# Tuning a minibinder against ribosomal protein bS20

Target, small ribosomal subunit protein bS20: MANHSSAKKAARQTVKRTLINKKRSSAIKTFIKKVVHEISIGNKENANIALSVAQSKIMQGVKKNIIKLNTASRKISRLSRQIKSLKVNNTL

Starting minibinder, 66 residues: SRIVREIEDRIEQGRREIEAAGGEVDAETRDVMRVILEAAKANPEHGRHLLDLLDLFIDTMVAMAQ

Predicted complex (target, then binder):
């Protein structure tokens, strides 16, 4: 009889990865919406905190795609800098 | 407003990019895009930040689809 142990393990790993990716995607969406909310009410400090959490979730989710990660990393850095500028109110 | 139109255009292009990468533009993804657009309509002075956030979000969804 075929040994189902390897197939069952592969199926469990696939389900686990799908659940992790779904949870990470959901968390990214949640924190992006939080950033939008905090920007809308002018709370730049909380917006930066929410972006930092979203950035962490994004980097975990896209780590395996180095080329795409480099593009995302540049955009994350630019956005983080823009939000930090808002937070510190760099007006003369 | 011009920035609102830029955000609308980015949303439409983003949907195509996500689908081209093999991703699905599901209800949760559309909700994020809608929340950003509504915030830009209500707060045009933050529109550039909202557009940059939208751009990051779309690129993330594309990266995760692959």
């Amino acid at each position: 009889m075929a040994n189902h142990s390897s197939a069952k393990k592969a199926a469990r790993q696939t389900v686990k990865r799908t659940l992790i990716n779904k949870k990470r995607s959901s968390a990214i969406k949640t924190f992006i919406k939080k950033v939008v909310h905090e920007i809308s009410i002018g709370n730049k400090e909380n917006a930066n905190i929410a972006l930092s959490v979203a950035q962490s979730k994004i980097m975990q989710g896209v780590k395996k795609n180095i080329i795409k990660l480099n593009t995302a990393s540049r955009k994350i850095s630019r956005l983080s800098r823009q939000i930090k500028s808002l937070k510190v109110n760099n007006t003369l | 407003s011009r920035i609102v139109r830029e955000i609308e255009d980015r949303i439409e292009q983003g949907r195509r990019e996500i689908e081209a990468a093999g991703g699905e533009v599901d209800a949760e993804t559309r909700d994020v895009m809608r929340v950003i657009l509504e915030a830009a309509k209500a707060n045009p002075e933050h529109g550039r930040h909202l557009l940059d956030l939208l751009d990051l979000f779309i690129d993330t969804m594309v990266a995760m689809a692959q």

The target site is helical, with hydrophobic residues such as I32, V36, I39 and L79 alongside polar Q82 and positively charged K29, K33, K68 and K75. The binder meets it mainly through helices 2 and 3. All structures and binding effects here come from computation rather than experiment. Each design mutates the best design so far, initially the starting binder.

## Design 1

Problem: What follows from changing V to D at position 32, in helix 2?

Solution: The mutation is expected to reduce affinity greatly and is dropped. Binder V32 rests against target K29, I32 and K33, whereas the mutant has no reliably predicted binding arrangement. Despite the nearby lysines, burying a carboxylate probably costs too much.

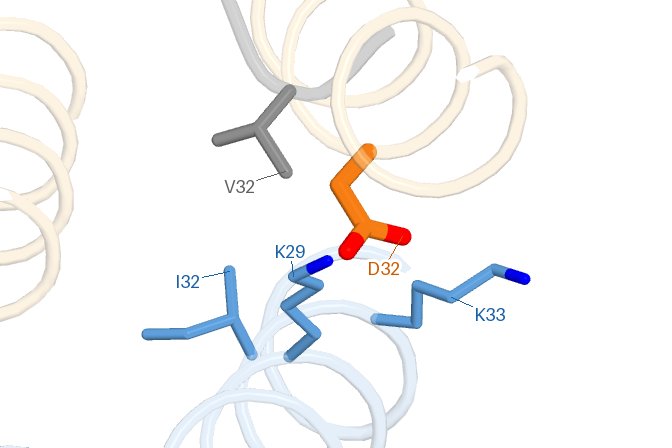
V to D at position 32, with the old side chain gray, the new one orange, and target K29, I32 and K33 blue. Throughout, dashed lines are the polar contacts of just the one model drawn; the text goes by what most predictions agree on, which may be fewer bonds.

## Design 2

Problem: How does T to I at position 60, in helix 3, fare?

Solution: Predicted affinity is essentially unchanged, so T60 stays. Both side chains touch target I28 and I58, suggesting that extra hydrophobicity adds little. Elsewhere, binder M61 gains contact with target K29, while binder V32 loses target I32.

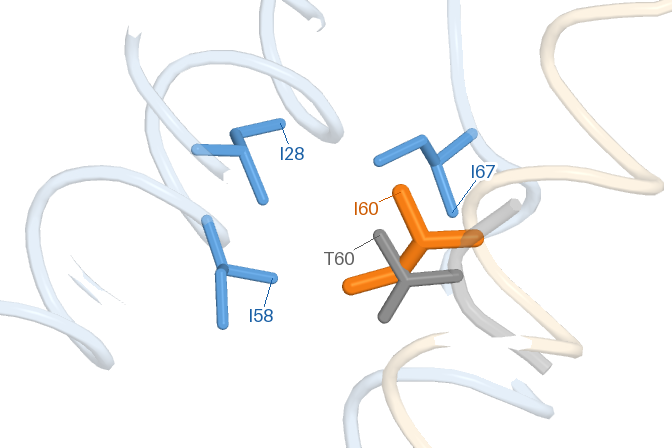
T to I at position 60, beside target I28, I58 and I67.

## Design 3

Problem: What does D to T at position 52, in helix 3, do?

Solution: It is expected to enhance affinity and is carried forward. Threonine keeps aspartate's hydrogen bond to target Q82 and adds packing against L79 and Q82. A neutral polar residue probably suits this hydrophobic border better than a charge. Binder H49 and M64 also gain contacts with target I83 and G61, respectively, while binder I36 loses target V36.

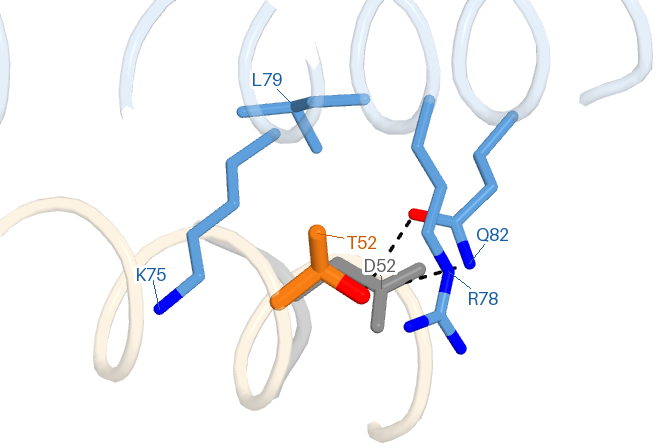
D to T at position 52, near target K75, R78, L79 and Q82.

## Design 4

Problem: Helix 3 receives H to I at position 46 and H to M at position 49. What happens?

Solution: Together they are expected to enhance affinity, giving a new best design so far. Binder I46 keeps contact with target I39 but loses S40. Binder M49 gives up a hydrogen bond to the target Q82 backbone, retains packing against Q82, I83 and L86, and reaches I39. Nonpolar side chains plausibly match this largely hydrophobic patch better, though neither mutation is tested alone.

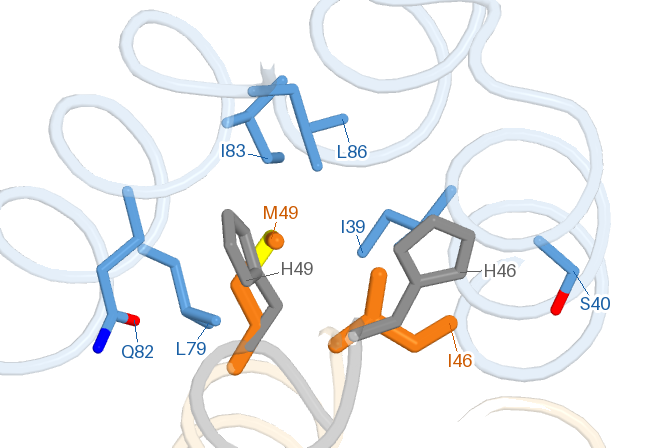
H to I at position 46 and H to M at position 49, with target I39, Q82, I83 and L86.

## Design 5

Problem: What is the effect of D to E at position 31, in helix 2?

Solution: Affinity is expected to stay about level, and D31 remains. Its salt bridge to target K33 becomes a glancing contact with the longer glutamate, while binder L50 gains packing against target I39. These changes may offset each other.

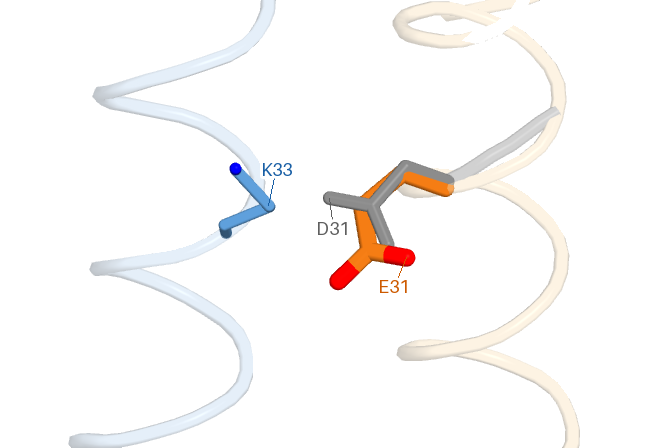
D to E at position 31, next to target K33.

## Design 6

Problem: How do I to L at position 46 and T to N at position 52 affect binding?

Solution: The pair is expected to enhance affinity, and both are carried forward. In the preceding best design, binder T52 only packs against target L79; N52 keeps that contact and hydrogen-bonds to target Q82. Binder I46 lies against target I39, whereas L46 merely brushes I39, S40 and L86. Binder L50 gains target I39, and binder L56 trades target K75 for L79. The amide's hydrogen bond may help, but its contribution is not isolated.

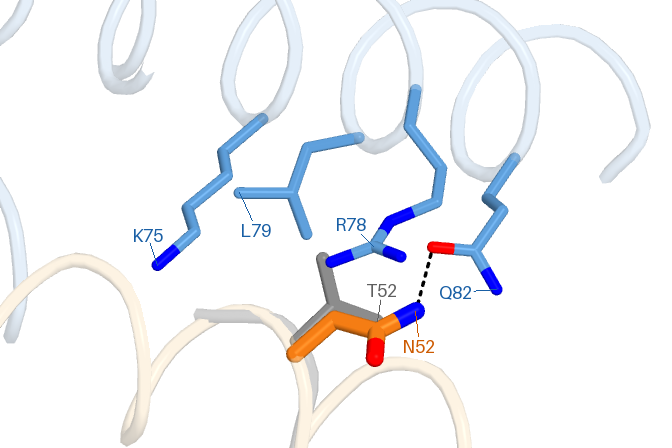
T to N at position 52, with target K75, R78, L79 and Q82.

## Design 7

Problem: What comes of N to S at position 43, in a loop, with F to A at position 57, in helix 3?

Solution: A large reduction in affinity is expected, so neither is kept. Position 43 loses its faint contact with target S40. Binder F57 leans on target K29, whereas A57 touches target I32, and binder E28 loses its packing and salt bridge with K29. Removing the ring may unsettle this region, although the serine could contribute.

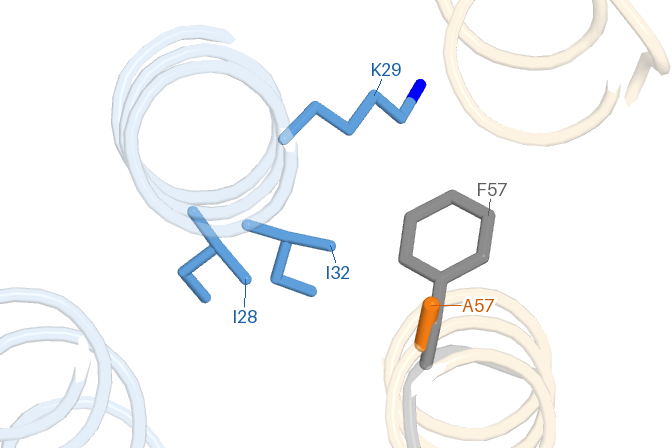
F to A at position 57, near target I28, K29 and I32.

## Design 8

Problem: What about L to A at position 46 with M to I at position 49?

Solution: Expected affinity hardly moves, and the best design so far stands. Alanine, like leucine, only grazes target I39 and L86. Binder I49 keeps target Q82, I83 and L86, though both it and binder L50 lose target I39. This patch seems to accept different nonpolar shapes.

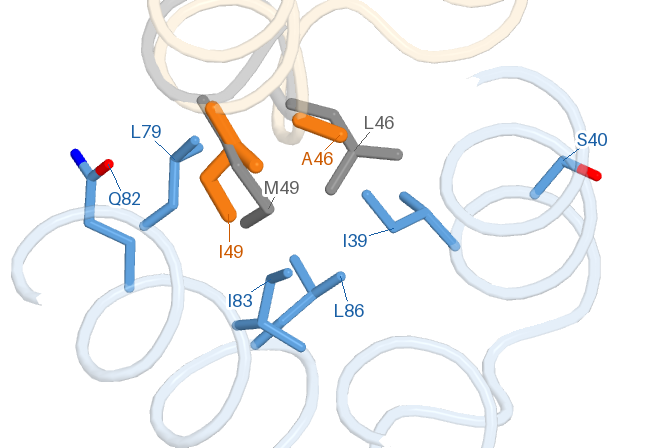
L to A at position 46 and M to I at position 49, with target I39, Q82, I83 and L86.

## Design 9

Problem: How does binding respond to L to A at position 53, in helix 3?

Solution: Little change in affinity is predicted, and L53 is retained. Leucine nestles against target I32, V35 and L79, while alanine scarcely reaches L79. Some neighboring contacts also disappear, but binder I36, L56 and F57 gain target V36, K75 and I32, respectively. This repacking may compensate for the smaller side chain.

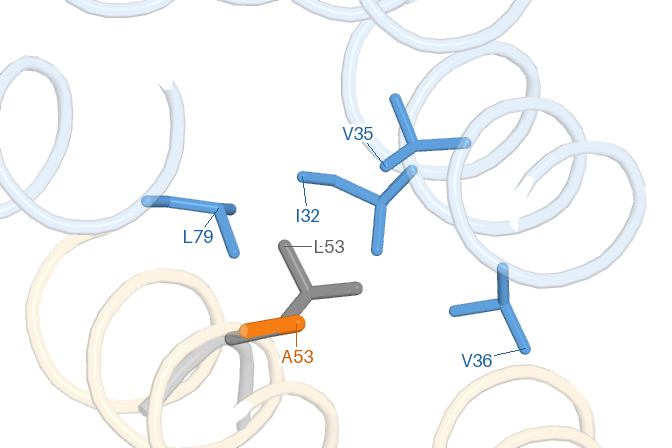
L to A at position 53, among target I32, V35, V36 and L79.

## Design 10

Problem: What results from V to K at position 35, in helix 2?

Solution: The mutation is expected to be roughly neutral for affinity and is not adopted. Valine contacts target K33 and V36; lysine keeps only K33. Its flexible chain may let the charge escape into solvent.

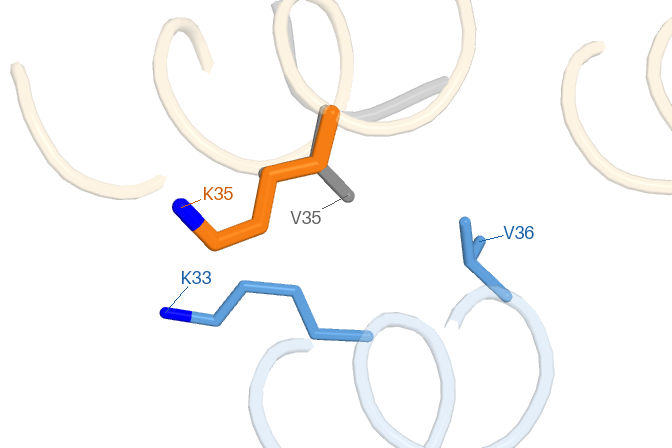
V to K at position 35, beside target K33 and V36.

## Design 11

Problem: Helix 3 takes L to Y at position 46 and D to E at position 59. What is the outcome?

Solution: These mutations are expected to reduce affinity and are discarded. Tyrosine packs more fully than leucine against target I39 and L86, but binder L50 loses I39. Binder D59's salt bridge with target K75 dwindles to a marginal touch with glutamate. Losing that bridge may outweigh the new packing, though either mutation could be responsible.

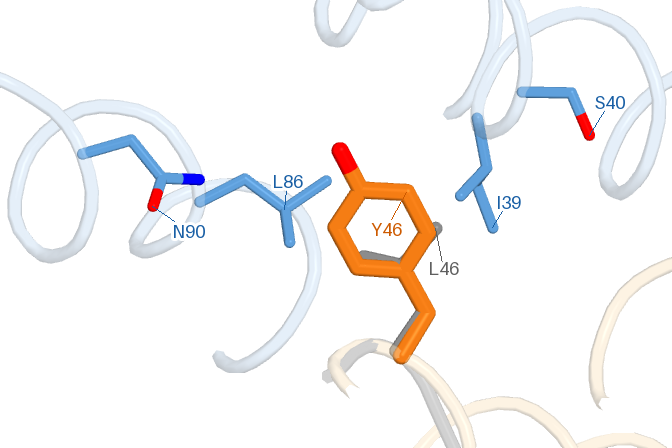
L to Y at position 46, near target I39, S40, L86 and N90.

## Design 12

Problem: How does M to I at position 49 combine with M to A at position 64, late in helix 3?

Solution: Predicted affinity is about the same, so both methionines stay. Binder I49 again misses target I39. Binder M64 touches target N21, R24, S25 and G61, while alanine makes no lasting contact. New packing of binder T60 and M61 against target I28 and K29, respectively, may make up the difference.

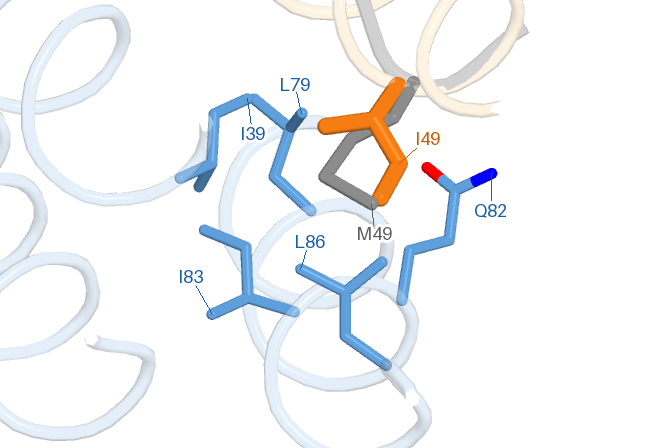
M to I at position 49, with target I39, Q82, I83 and L86.

## Design 13

Problem: What happens with L to K at position 53 and F to Y at position 57?

Solution: They are expected to reduce affinity sharply, and neither is kept. Binder L53 contacts target I32, V35 and L79, and binder F57 contacts target K29, but the mutant cannot be placed with confidence. A charge in that hydrophobic patch is a likely cause, and tyrosine's hydroxyl may add to the cost.

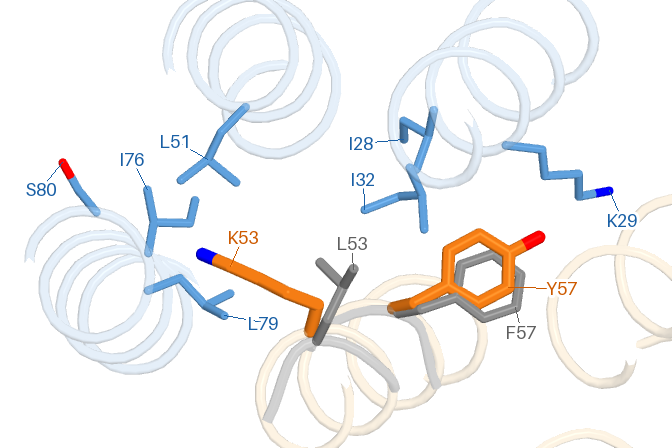
L to K at position 53 and F to Y at position 57, overlaid on the earlier design's pose, with target K29, I32 and L79.

## Design 14

Problem: What do L to E at position 53 and M to Y at position 64 produce?

Solution: Greatly reduced affinity is expected, and the pair is dropped. No dependable complex emerges to replace leucine's hydrophobic packing or methionine's contacts around target R24 and S25. Since alanine is tolerated at position 53, burying a charge seems a likelier problem than losing leucine. The bulky tyrosine may also interfere.

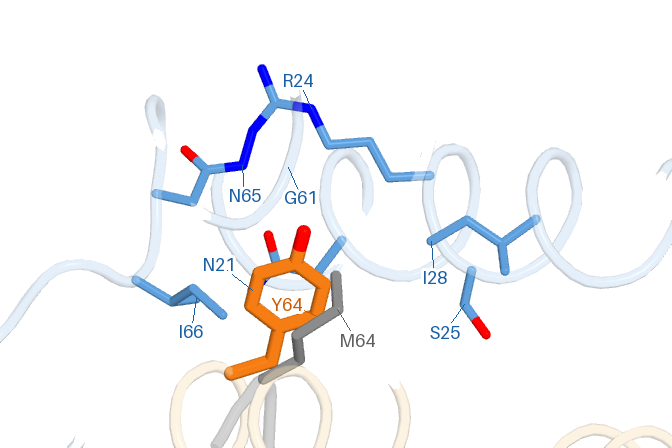
M to Y at position 64, near target N21, R24, S25 and G61.

## Design 15

Problem: How does L to E at position 53 fare with D to Q at position 55, also in helix 3?

Solution: This combination is expected to reduce affinity severely and is set aside. Binder L53 packs near target L79 and binder D55 forms a salt bridge with target K75, whereas the mutant's placement is uncertain. Buried charge is again a plausible cause, perhaps compounded by neutralizing D55.

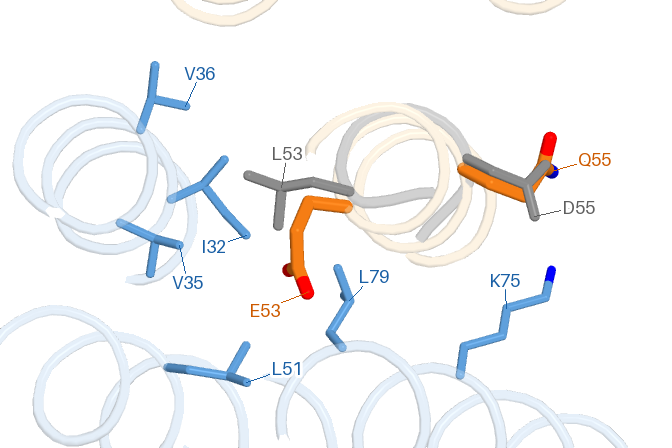
L to E at position 53 and D to Q at position 55, overlaid on the earlier design's pose, with target I32, V35, K75 and L79.

## Design 16

Problem: What follows F to Y at position 57 with D to K at position 59?

Solution: Predicted affinity falls steeply, leaving the best design so far in place. The ring shifts from target K29 to I28 and I32. Binder K59 replaces a salt bridge to target K75 with a close approach of like charges, and binder L50 and L56 lose target I39 and L79, respectively. Repulsion probably contributes, but the tyrosine's effect cannot be separated.

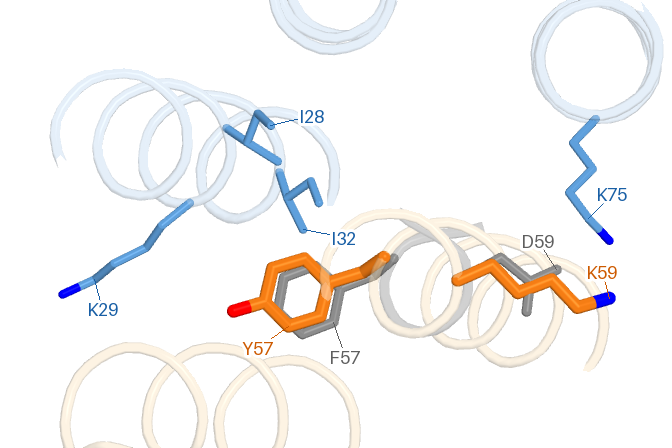
F to Y at position 57 and D to K at position 59, with target I28, K29, I32 and K75.

## Design 17

Problem: What is the effect of M to S at position 64 with Q to E at position 66, in the binder's tail?

Solution: The two are expected to reduce affinity and are not retained. Serine loses methionine's packing around target R24 and S25, while glutamate turns a hydrogen bond with target K68 into a salt bridge. Alanine at position 64 loses the same packing without an evident penalty, so the contacts do not explain this result.

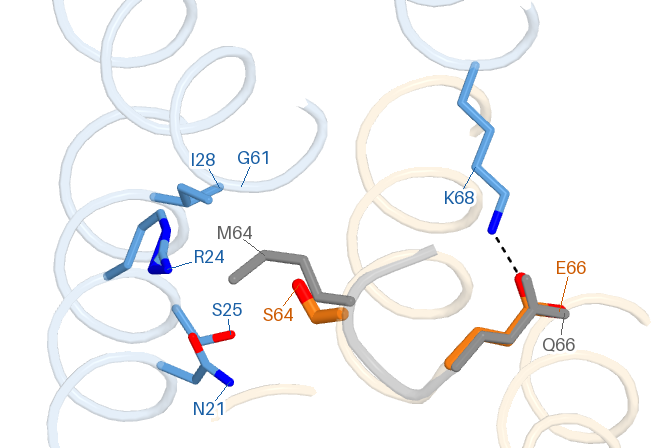
M to S at position 64 and Q to E at position 66, with target R24, S25, G61 and K68.

## What this target wants

Design 6 is the best overall: SRIVREIEDRIEQGRREIEAAGGEVDAETRDVMRVILEAAKANPELGRMLLNLLDLFIDTMVAMAQ

It differs from the start by H to L at position 46, H to M at position 49 and D to N at position 52. Together these are expected to enhance affinity greatly, and the interface is predicted with confidence.

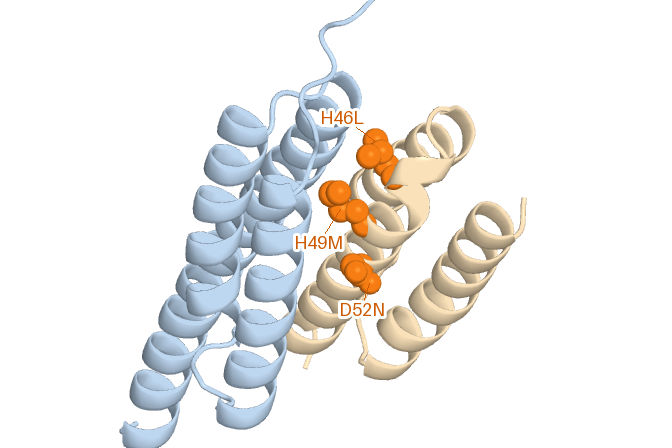
The whole final complex, with the target pale blue, the binder pale orange and side chains that differ from the start as orange spheres.

The predictions favor a nonpolar center built from binder V32, L50, L53, L56 and F57, extended by methionine or possibly isoleucine at position 49 toward target I83 and L86. At binder position 52, they favor a neutral hydrogen-bonding residue, asparagine or threonine, beside target L79 and Q82. Around this center, the preferred design pairs binder D26 and E28 with target K29, binder D31 with target K33, and binder D55 and D59 with target K75.

Binder positions 31, 35 and 60 tolerate the substitutions tried, and 46, 53 and 64 appear to accept alanine. The predictions argue most directly against aspartate at position 32. On the evidence of paired mutations only, they also discourage a charge at position 53 and replacing binder F57 or D59.